# Designing a minibinder against a bacterial phasin family protein

The target was a phasin family protein from bacteria.

Target sequence: MATKTTAKDTAAQMETFAADAQKTMTDTVEKMTKGFEEASSFGQENLDAMVKSGEIAAKVAEGFSTEVSTFTKKSFEEGVAAAKDMASSKTMTELFEKQSAFAQTMFDGWMKQATKINEMMVSSAKDVTAPMGERMTAAQSAMKSMTA

Starting binder sequence: MLEFFKKQKKAFKKALKLFQEILDERVEALIEEEGLDDEDVKEYMKEVWKLYPELLDLMFEAIVALPKDKEYYKYLKEKIKEIFKKLKKIAKKI

In silico complex, binder last:
């Protein structure tokens, strides 16, 4: 009686042990697969951020080039107009006053352009680095999760 | 970014030479028309052609300085203002 019941209990325990070992093996394989997928996805996201930063940098360079070219063209056109105006001066006093006024106008325009370019540079630096900053935060969080 | 400002400065230097030619031609005509003292006008023009290239150099340097060194930028602005004061004084003397 006890021996027969004990034999059935032992067989059931062996089946439970084998099932637990198989489950442990399956769980381990699942953890390794998930870790590989997370590491691969993390690498992809870092690459995407670098590409996005590069695209933003290219647009910034184009915008800067356009702004400088537009200002240079406008300044040249204003200079031609001023030259014609000075050439029509009827007195030396009139000519020199026009020259002084134009020089002041050109300086004011140049300093305004310099300020605008500087503001564009500051704003663009934030936009270019933002995707990488987000990946830095994600990397720190991922490292903390892995070491915990 | 520095290369863009160098190219712009070079273009403005060419424009300054064109201004010099136009201004000198009109000044010569006015000297004859008004019977002015050629030596006084010549001295004025020498000062103008000394100050404009200096102004251009200071303006370019100020643009480069603005994001890097605010104290040097302020110093350059004061030097530029001094040049504009000189130009205004010369224009009033004539």
């Amino acid at each position: 009686m006890a021996t027969k019941t004990t034999a059935k209990d032992t067989a059931a325990q062996m089946e439970t042990f084998a099932a637990d070992a198989q489950k442990t093996m399956t769980d381990t394989v699942e953890k390794m697969t998930k870790g590989f997928e997370e590491a691969s996805s993390f690498g992809q996201e870092n690459l995407d951020a670098m590409v996005k930063s590069g695209e933003i940098a290219a647009k910034v360079a184009e915008g800067f080039s356009t702004e400088v070219s537009t200002f240079t063209k406008k300044s040249f056109e204003e200079g031609v107009a001023a030259a014609k105006d000075m050439a029509s001066s009827k007195t030396m006093t009139e000519l020199f006053e026009k020259q002084s006024a134009f020089a002041q106008t050109m300086f004011d325009g140049w300093m305004k352009q310099a300020t605008k370019i500087n503001e564009m540079m500051v704003s663009s630096a934030k936009d270019v680095t933002a995707p990488m900053g987000e990946r830095m935060t994600a990397a720190q969080s991922a490292m903390k999760s892995m070491t915990a | 970014m520095l290369e863009f400002f160098k190219k712009q400065k070079k273009a403005f230097k060419k424009a300054l030479k064109l201004f010099q030619e136009i201004l000198d031609e009109r000044v010569e005509a006015l000297i004859e028309e008004e019977g002015l003292d050629d030596e006084d006008v010549k001295e004025y023009m020498k000062e103008v052609w000394k100050l404009y290239p200096e102004l251009l150099d200071l303006m370019f340097e100020a643009i480069v300085a603005l994001p890097k060194d605010k104290e040097y930028y302020k110093y350059l602005k004061e030097k530029i203002k001094e040049i504009f004061k000189k130009l205004k004084k010369i224009a009033k003397k004539i």

All structures and binding outcomes here were predicted by computation, and none was measured.

## The first helix and its neighbours

Round 1 introduced A15M, and predicted affinity improved. Ala15, in the binder's first helix, had made no steady contact, whereas methionine reached target Phe76 and Met106. Its longer nonpolar side chain probably filled unused space. This variant became the working design.

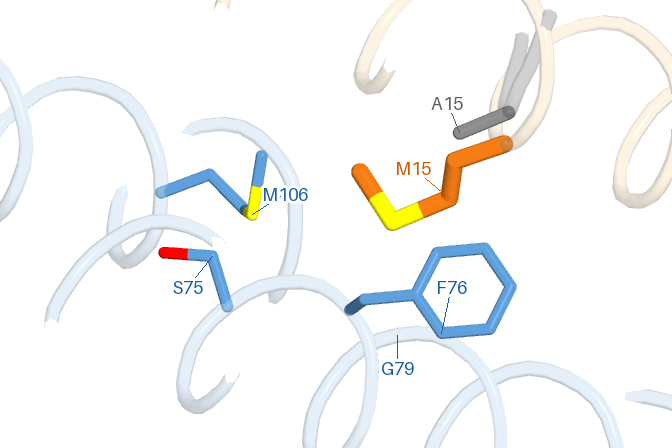
A15M beside target Phe76 and Met106, with the old side chain gray, the new one orange and target residues blue. Here and below, any dashes link polar atoms that lie close in one sampled model; a bond that most other predictions lack is treated as absent in the text.

In round 2, predicted binding after M1Y + R26S was far weaker, with no reliable bound structure. Binder Met1 had rested on target Phe64, Ile117 and Met121, while binder Arg26 had hydrogen-bonded to the backbone of target Ala87 and Ser89. Serine is probably too short for those bonds, but either substitution could have been responsible.

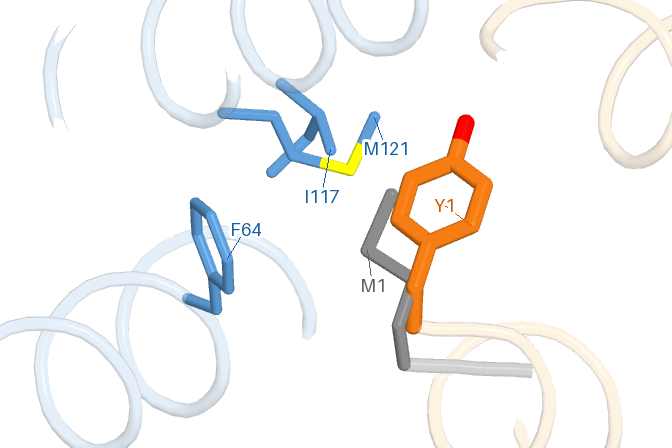
M1Y, overlaid on the earlier pose, near target Phe64, Ile117 and Met121.

Round 3 tested Y52W, which made the binder bind about as well in the model. In the second helix, tryptophan gave up the tyrosine's hydrogen bond to the backbone of target Gln99 and added packing against target Phe102 and Met106. Gain and loss may have cancelled, and Tyr52 stayed.

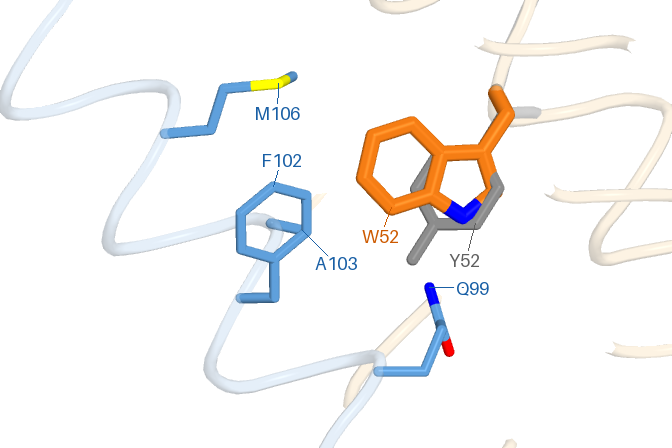
Y52W among target Gln99, Phe102, Ala103 and Met106, with the old binder overlaid on the new pose.

Round 4 altered the binder by M15D + F19A. Its predicted grip loosened greatly, and it could not be placed with confidence. Aspartate brought charge to the nonpolar site of binder Met15, while alanine removed a ring that had covered target Gly79, Ala83, Met86 and Phe102. Both were plausible causes.

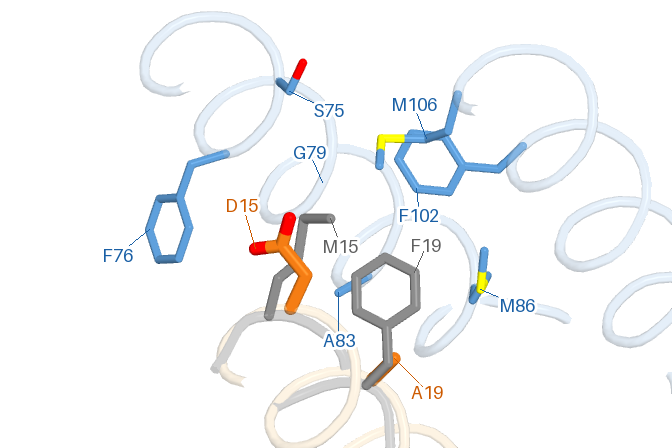
M15D + F19A, overlaid on the earlier pose, near target Phe76, Ala83, Met86, Phe102 and Met106.

Predicted affinity after I22V, in round 5, was essentially unchanged. Both side chains only grazed target Ala83 and Ala87, so the missing carbon probably mattered little. The binder kept Ile22.

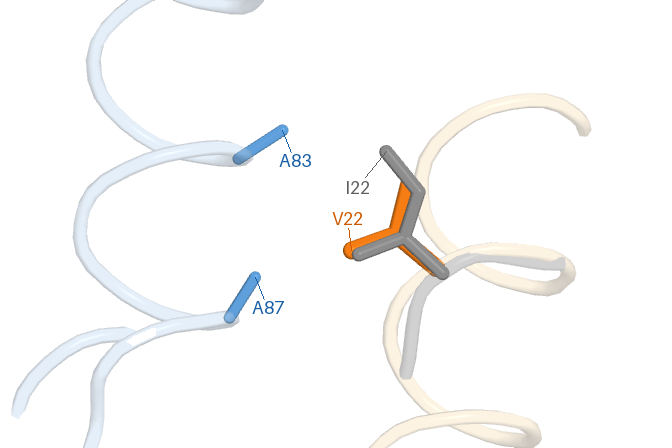
I22V beside target Ala83 and Ala87.

## Around binder position 8

Round 6 combined Q8F + L18Y, and modelled binding was weaker. Binder Gln8 had hydrogen-bonded to target Thr72, Trp110 and Gln113. Phenylalanine lay against target Phe71 and Trp110 but could not form those bonds, and binder Tyr18 settled against target Val80. The lost polar contacts may have outweighed the new packing, although the substitutions were not tested separately.

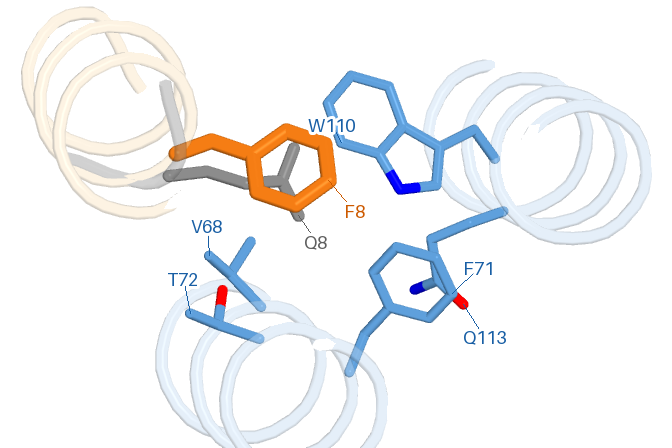
Q8F among target Phe71, Thr72, Trp110 and Gln113.

In round 7, M1L + Q8F was predicted to make the binder bind far worse, and no dependable complex emerged. The drop exceeded that of round 6, hinting that leucine was a poor stand-in for binder Met1 against target Phe64, Ile117 and Met121. However, the two variants also differed at position 18.

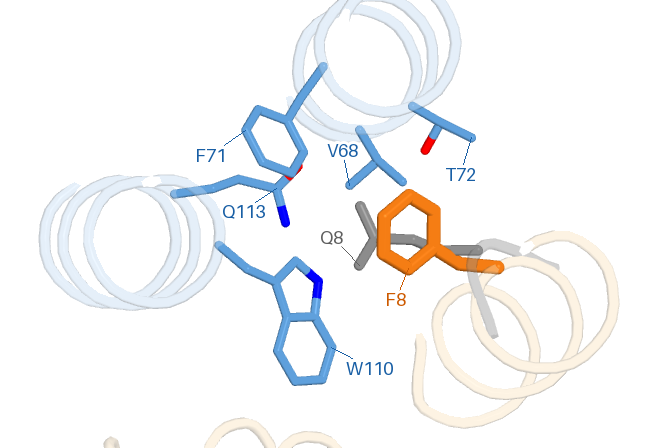
Q8F, overlaid on the earlier pose, near target Val68, Thr72, Trp110 and Gln113.

With Q8R + V27R in round 8, the predicted grip loosened. Binder Arg8 left the glutamine's partners and bonded to the backbone of target Phe17. Binder Arg27 still met target Met92 and Leu95, as valine had, but carried a charge to that greasy surface. Either could have been costly, and the working design remained that of round 1.

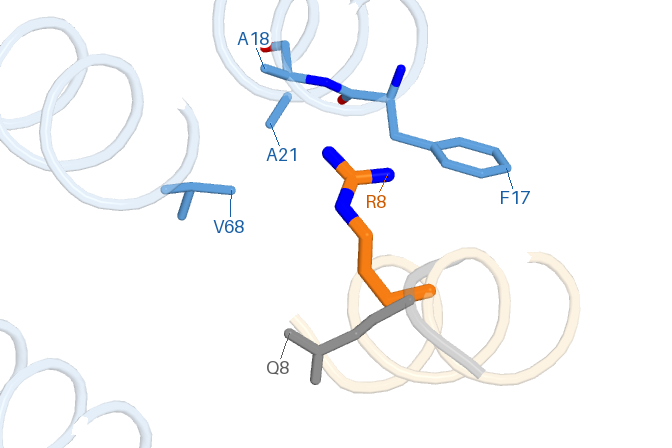
Q8R near target Phe17, Ala18, Ala21 and Val68, with the old binder overlaid on the new pose.

## The third helix and the surface around target Met92

Round 9 made F84L, and computed affinity improved. In the third helix, leucine met the same target residues as phenylalanine: Ala103, Gln104 and Phe107. Elsewhere, binder Phe60 reached target Trp110 and binder Lys77 reached target Met111, while binder Gln8 lost some hydrogen bonds. The smaller side chain may have let the helices seat differently. F84L joined the working design.

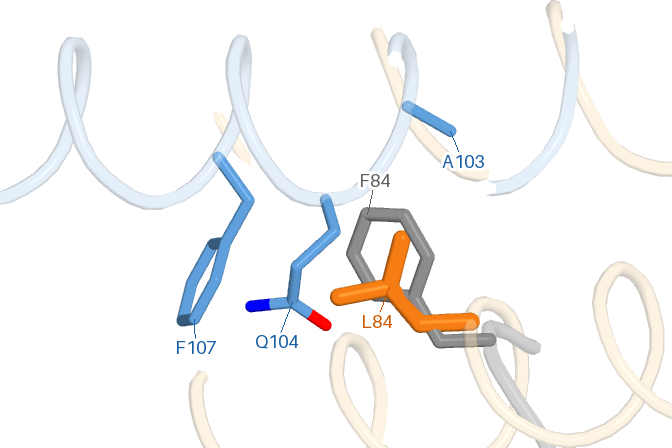
F84L against target Ala103, Gln104 and Phe107.

Binding after L30K, in round 10, was predicted to be far weaker, with no convincing bound arrangement. Binder Leu30 had nestled against target Lys90, Thr91, Met92 and Leu95. Lysine probably failed because it put a positive charge on a largely nonpolar patch, close to another lysine.

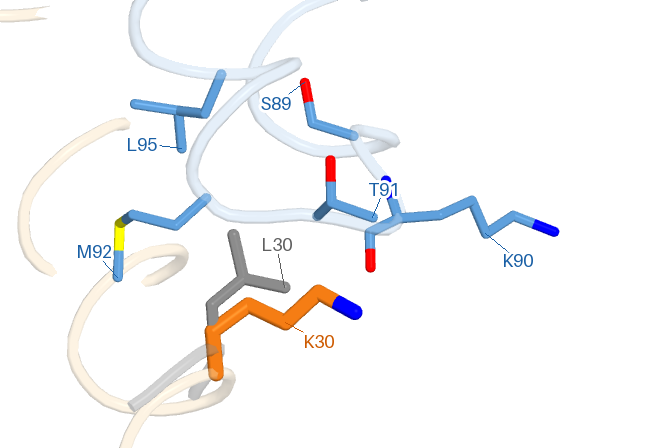
L30K, overlaid on the earlier pose, near target Lys90, Thr91, Met92 and Leu95.

Round 11 tested L18V, which made no appreciable difference to predicted binding. Binder Leu18 had no steady partner and valine merely brushed target Thr6, suggesting a peripheral position. The substitution was not kept.

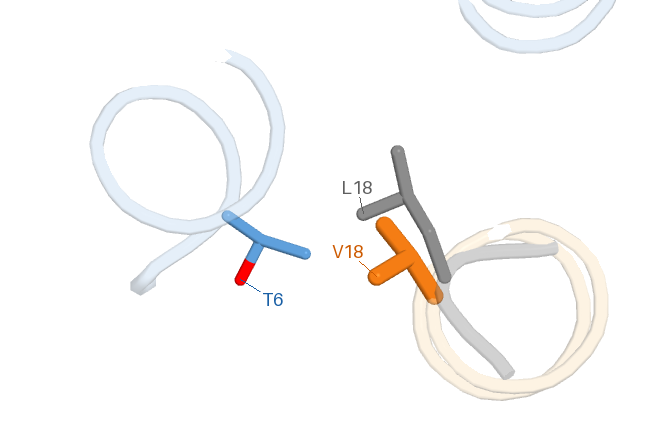
L18V near target Thr6, with the old binder overlaid on the new pose.

Round 12 altered the binder by P67S + I94V, and its modelled grip tightened. Binder position 67, in the second helix, still met target Met121, and terminal position 94 still met target Met92 and Phe96. These local contacts did not explain the gain, although binder Leu55 newly reached target Met106. Both substitutions were carried forward.

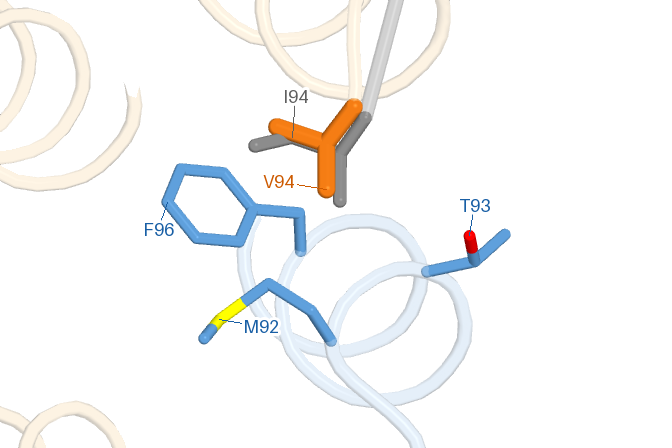
I94V beside target Met92, Thr93 and Phe96.

In round 13, predicted affinity after L87V was greatly reduced. Binder Leu87 had made a backbone hydrogen bond to target Gln99, whereas valine lay against target Ser100. Binder Tyr52 also lost its bond to the backbone of target Gln99. Valine, which branches near the backbone and suits helices less well, may have disturbed the third helix. Leu87 stayed.

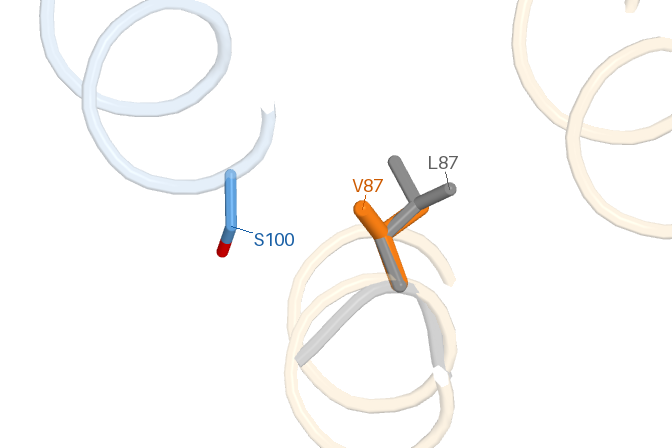
L87V beside target Ser100, with the old binder overlaid on the new pose.

Round 14 paired E34Y + A91Y, and computed binding was far weaker. Binder Tyr34 bonded to the backbone of target Lys90, which glutamate had only skimmed. Binder Tyr91 spread from the alanine's partner, target Phe96, onto Met92 and Thr93. Meanwhile binder Phe12, Phe19 and Leu23 lost contacts, so the added bulk may have displaced the first helix. The pair was discarded.

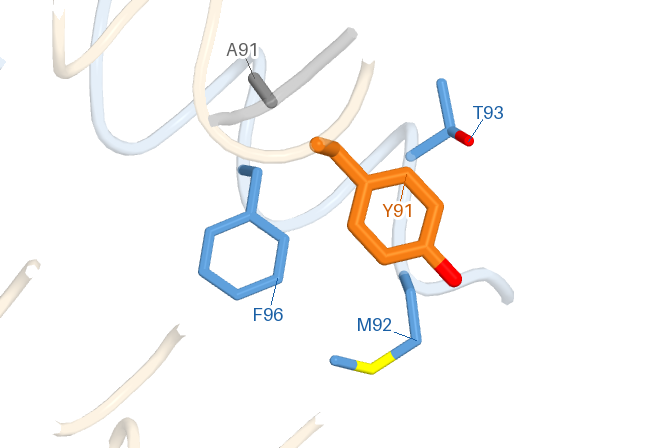
A91Y against target Met92, Thr93 and Phe96, with the old binder overlaid on the new pose.

## The faces of the first and second helices

In round 15, L23V + M45Q made the binder bind better in the prediction. Binder Val23 retained the leucine's contact with target Met86. Binder Gln45 rested on target Phe96, as methionine had, and added a hydrogen bond to target Gln99. That bond may have helped, though neither substitution was isolated. Both entered the working design.

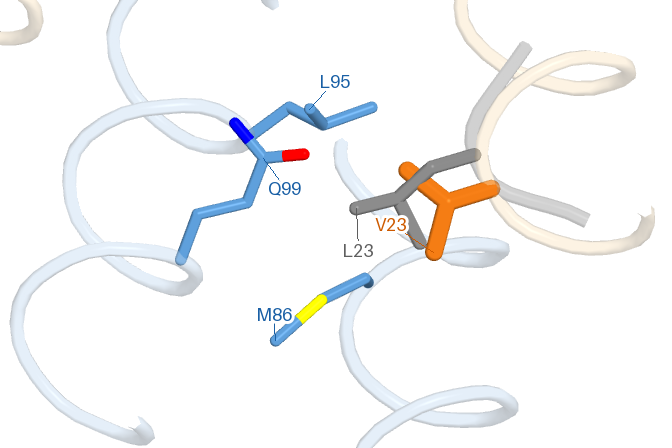
L23V near target Met86, Leu95 and Gln99.

Round 16 introduced F4D + V27T, and the predicted grip loosened. Binder Asp4 kept the phenylalanine's contact with target Val68 and gained a hydrogen bond to target Ser65. Binder Thr27 held target Met92 but lost Leu95. The new bond seemingly did not repay the loss of nonpolar surface, and the pair was dropped.

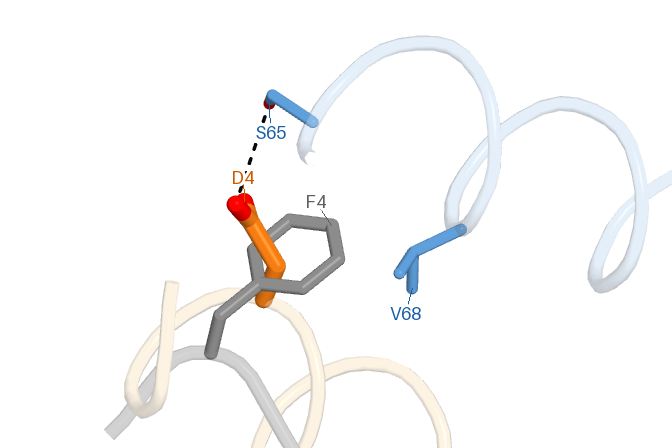
F4D beside target Ser65 and Val68, with the old binder overlaid on the new pose.

Predicted affinity after I63A, in round 17, was reduced. Binder Ile63 had spanned target Trp110 and Ala114, but alanine reached only the tryptophan, probably leaving a gap. Binder Leu56 also lost touch with target Trp110. Ile63 was retained.

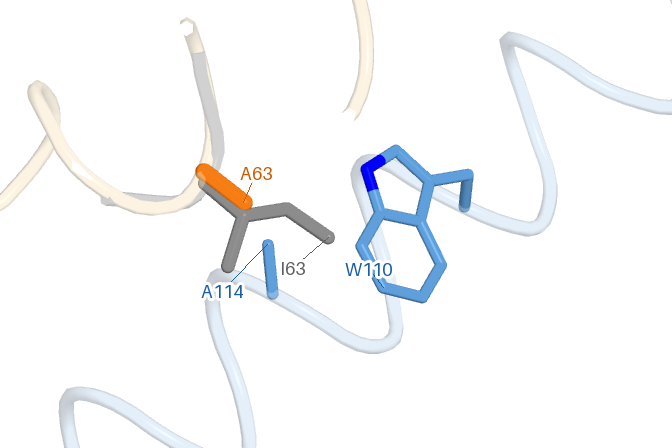
I63A beside target Trp110 and Ala114.

## The complete interface

The best design was that of round 15, carrying A15M + L23V + M45Q + P67S + F84L + V94 in place of Ile94. Its interface was modelled with confidence, and its predicted binding was far stronger than that of the starting binder.

Final binder sequence: MLEFFKKQKKAFKKMLKLFQEIVDERVEALIEEEGLDDEDVKEYQKEVWKLYPELLDLMFEAIVALSKDKEYYKYLKEKIKEILKKLKKIAKKV

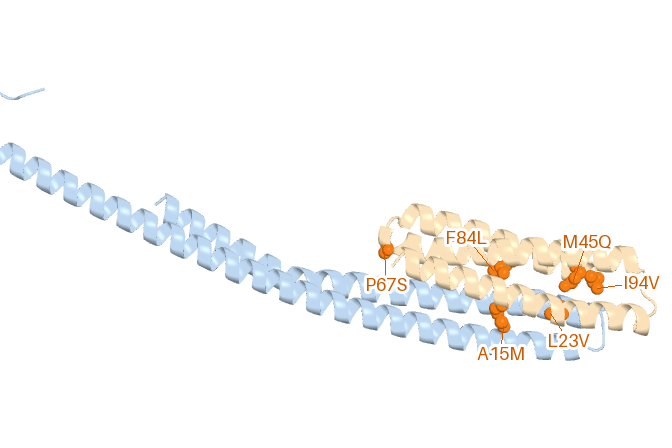
The final complex, with the target pale blue, the binder pale orange and side chains that differ from the start as orange spheres.

The predictions favored a long, mostly nonpolar binder face. The clearest support, from single substitutions, was for methionine at binder position 15 against target Phe76, leucine at 30 against target Met92 and Leu95, and isoleucine at 63 against target Trp110 and Ala114. Leucine was also preferred to phenylalanine at 84, beside target Phe107, and to valine at 87, beside target Ser100.

Paired substitutions suggested, less firmly, keeping binder Met1, Phe19 and Val27 for packing. They also pointed to polar side chains where partners were available: binder Gln8 for target Thr72, binder Arg26 for the backbone of target Ala87 and Ser89, and binder Gln45 for target Gln99. Binder positions 18, 22 and 52 tolerated conservative changes.

The predictions disfavored charge on the nonpolar patches, cutting well-packed side chains down to alanine, and the pair of tyrosines at binder positions 34 and 91. A new contact at the substituted position was no guarantee of stronger predicted binding.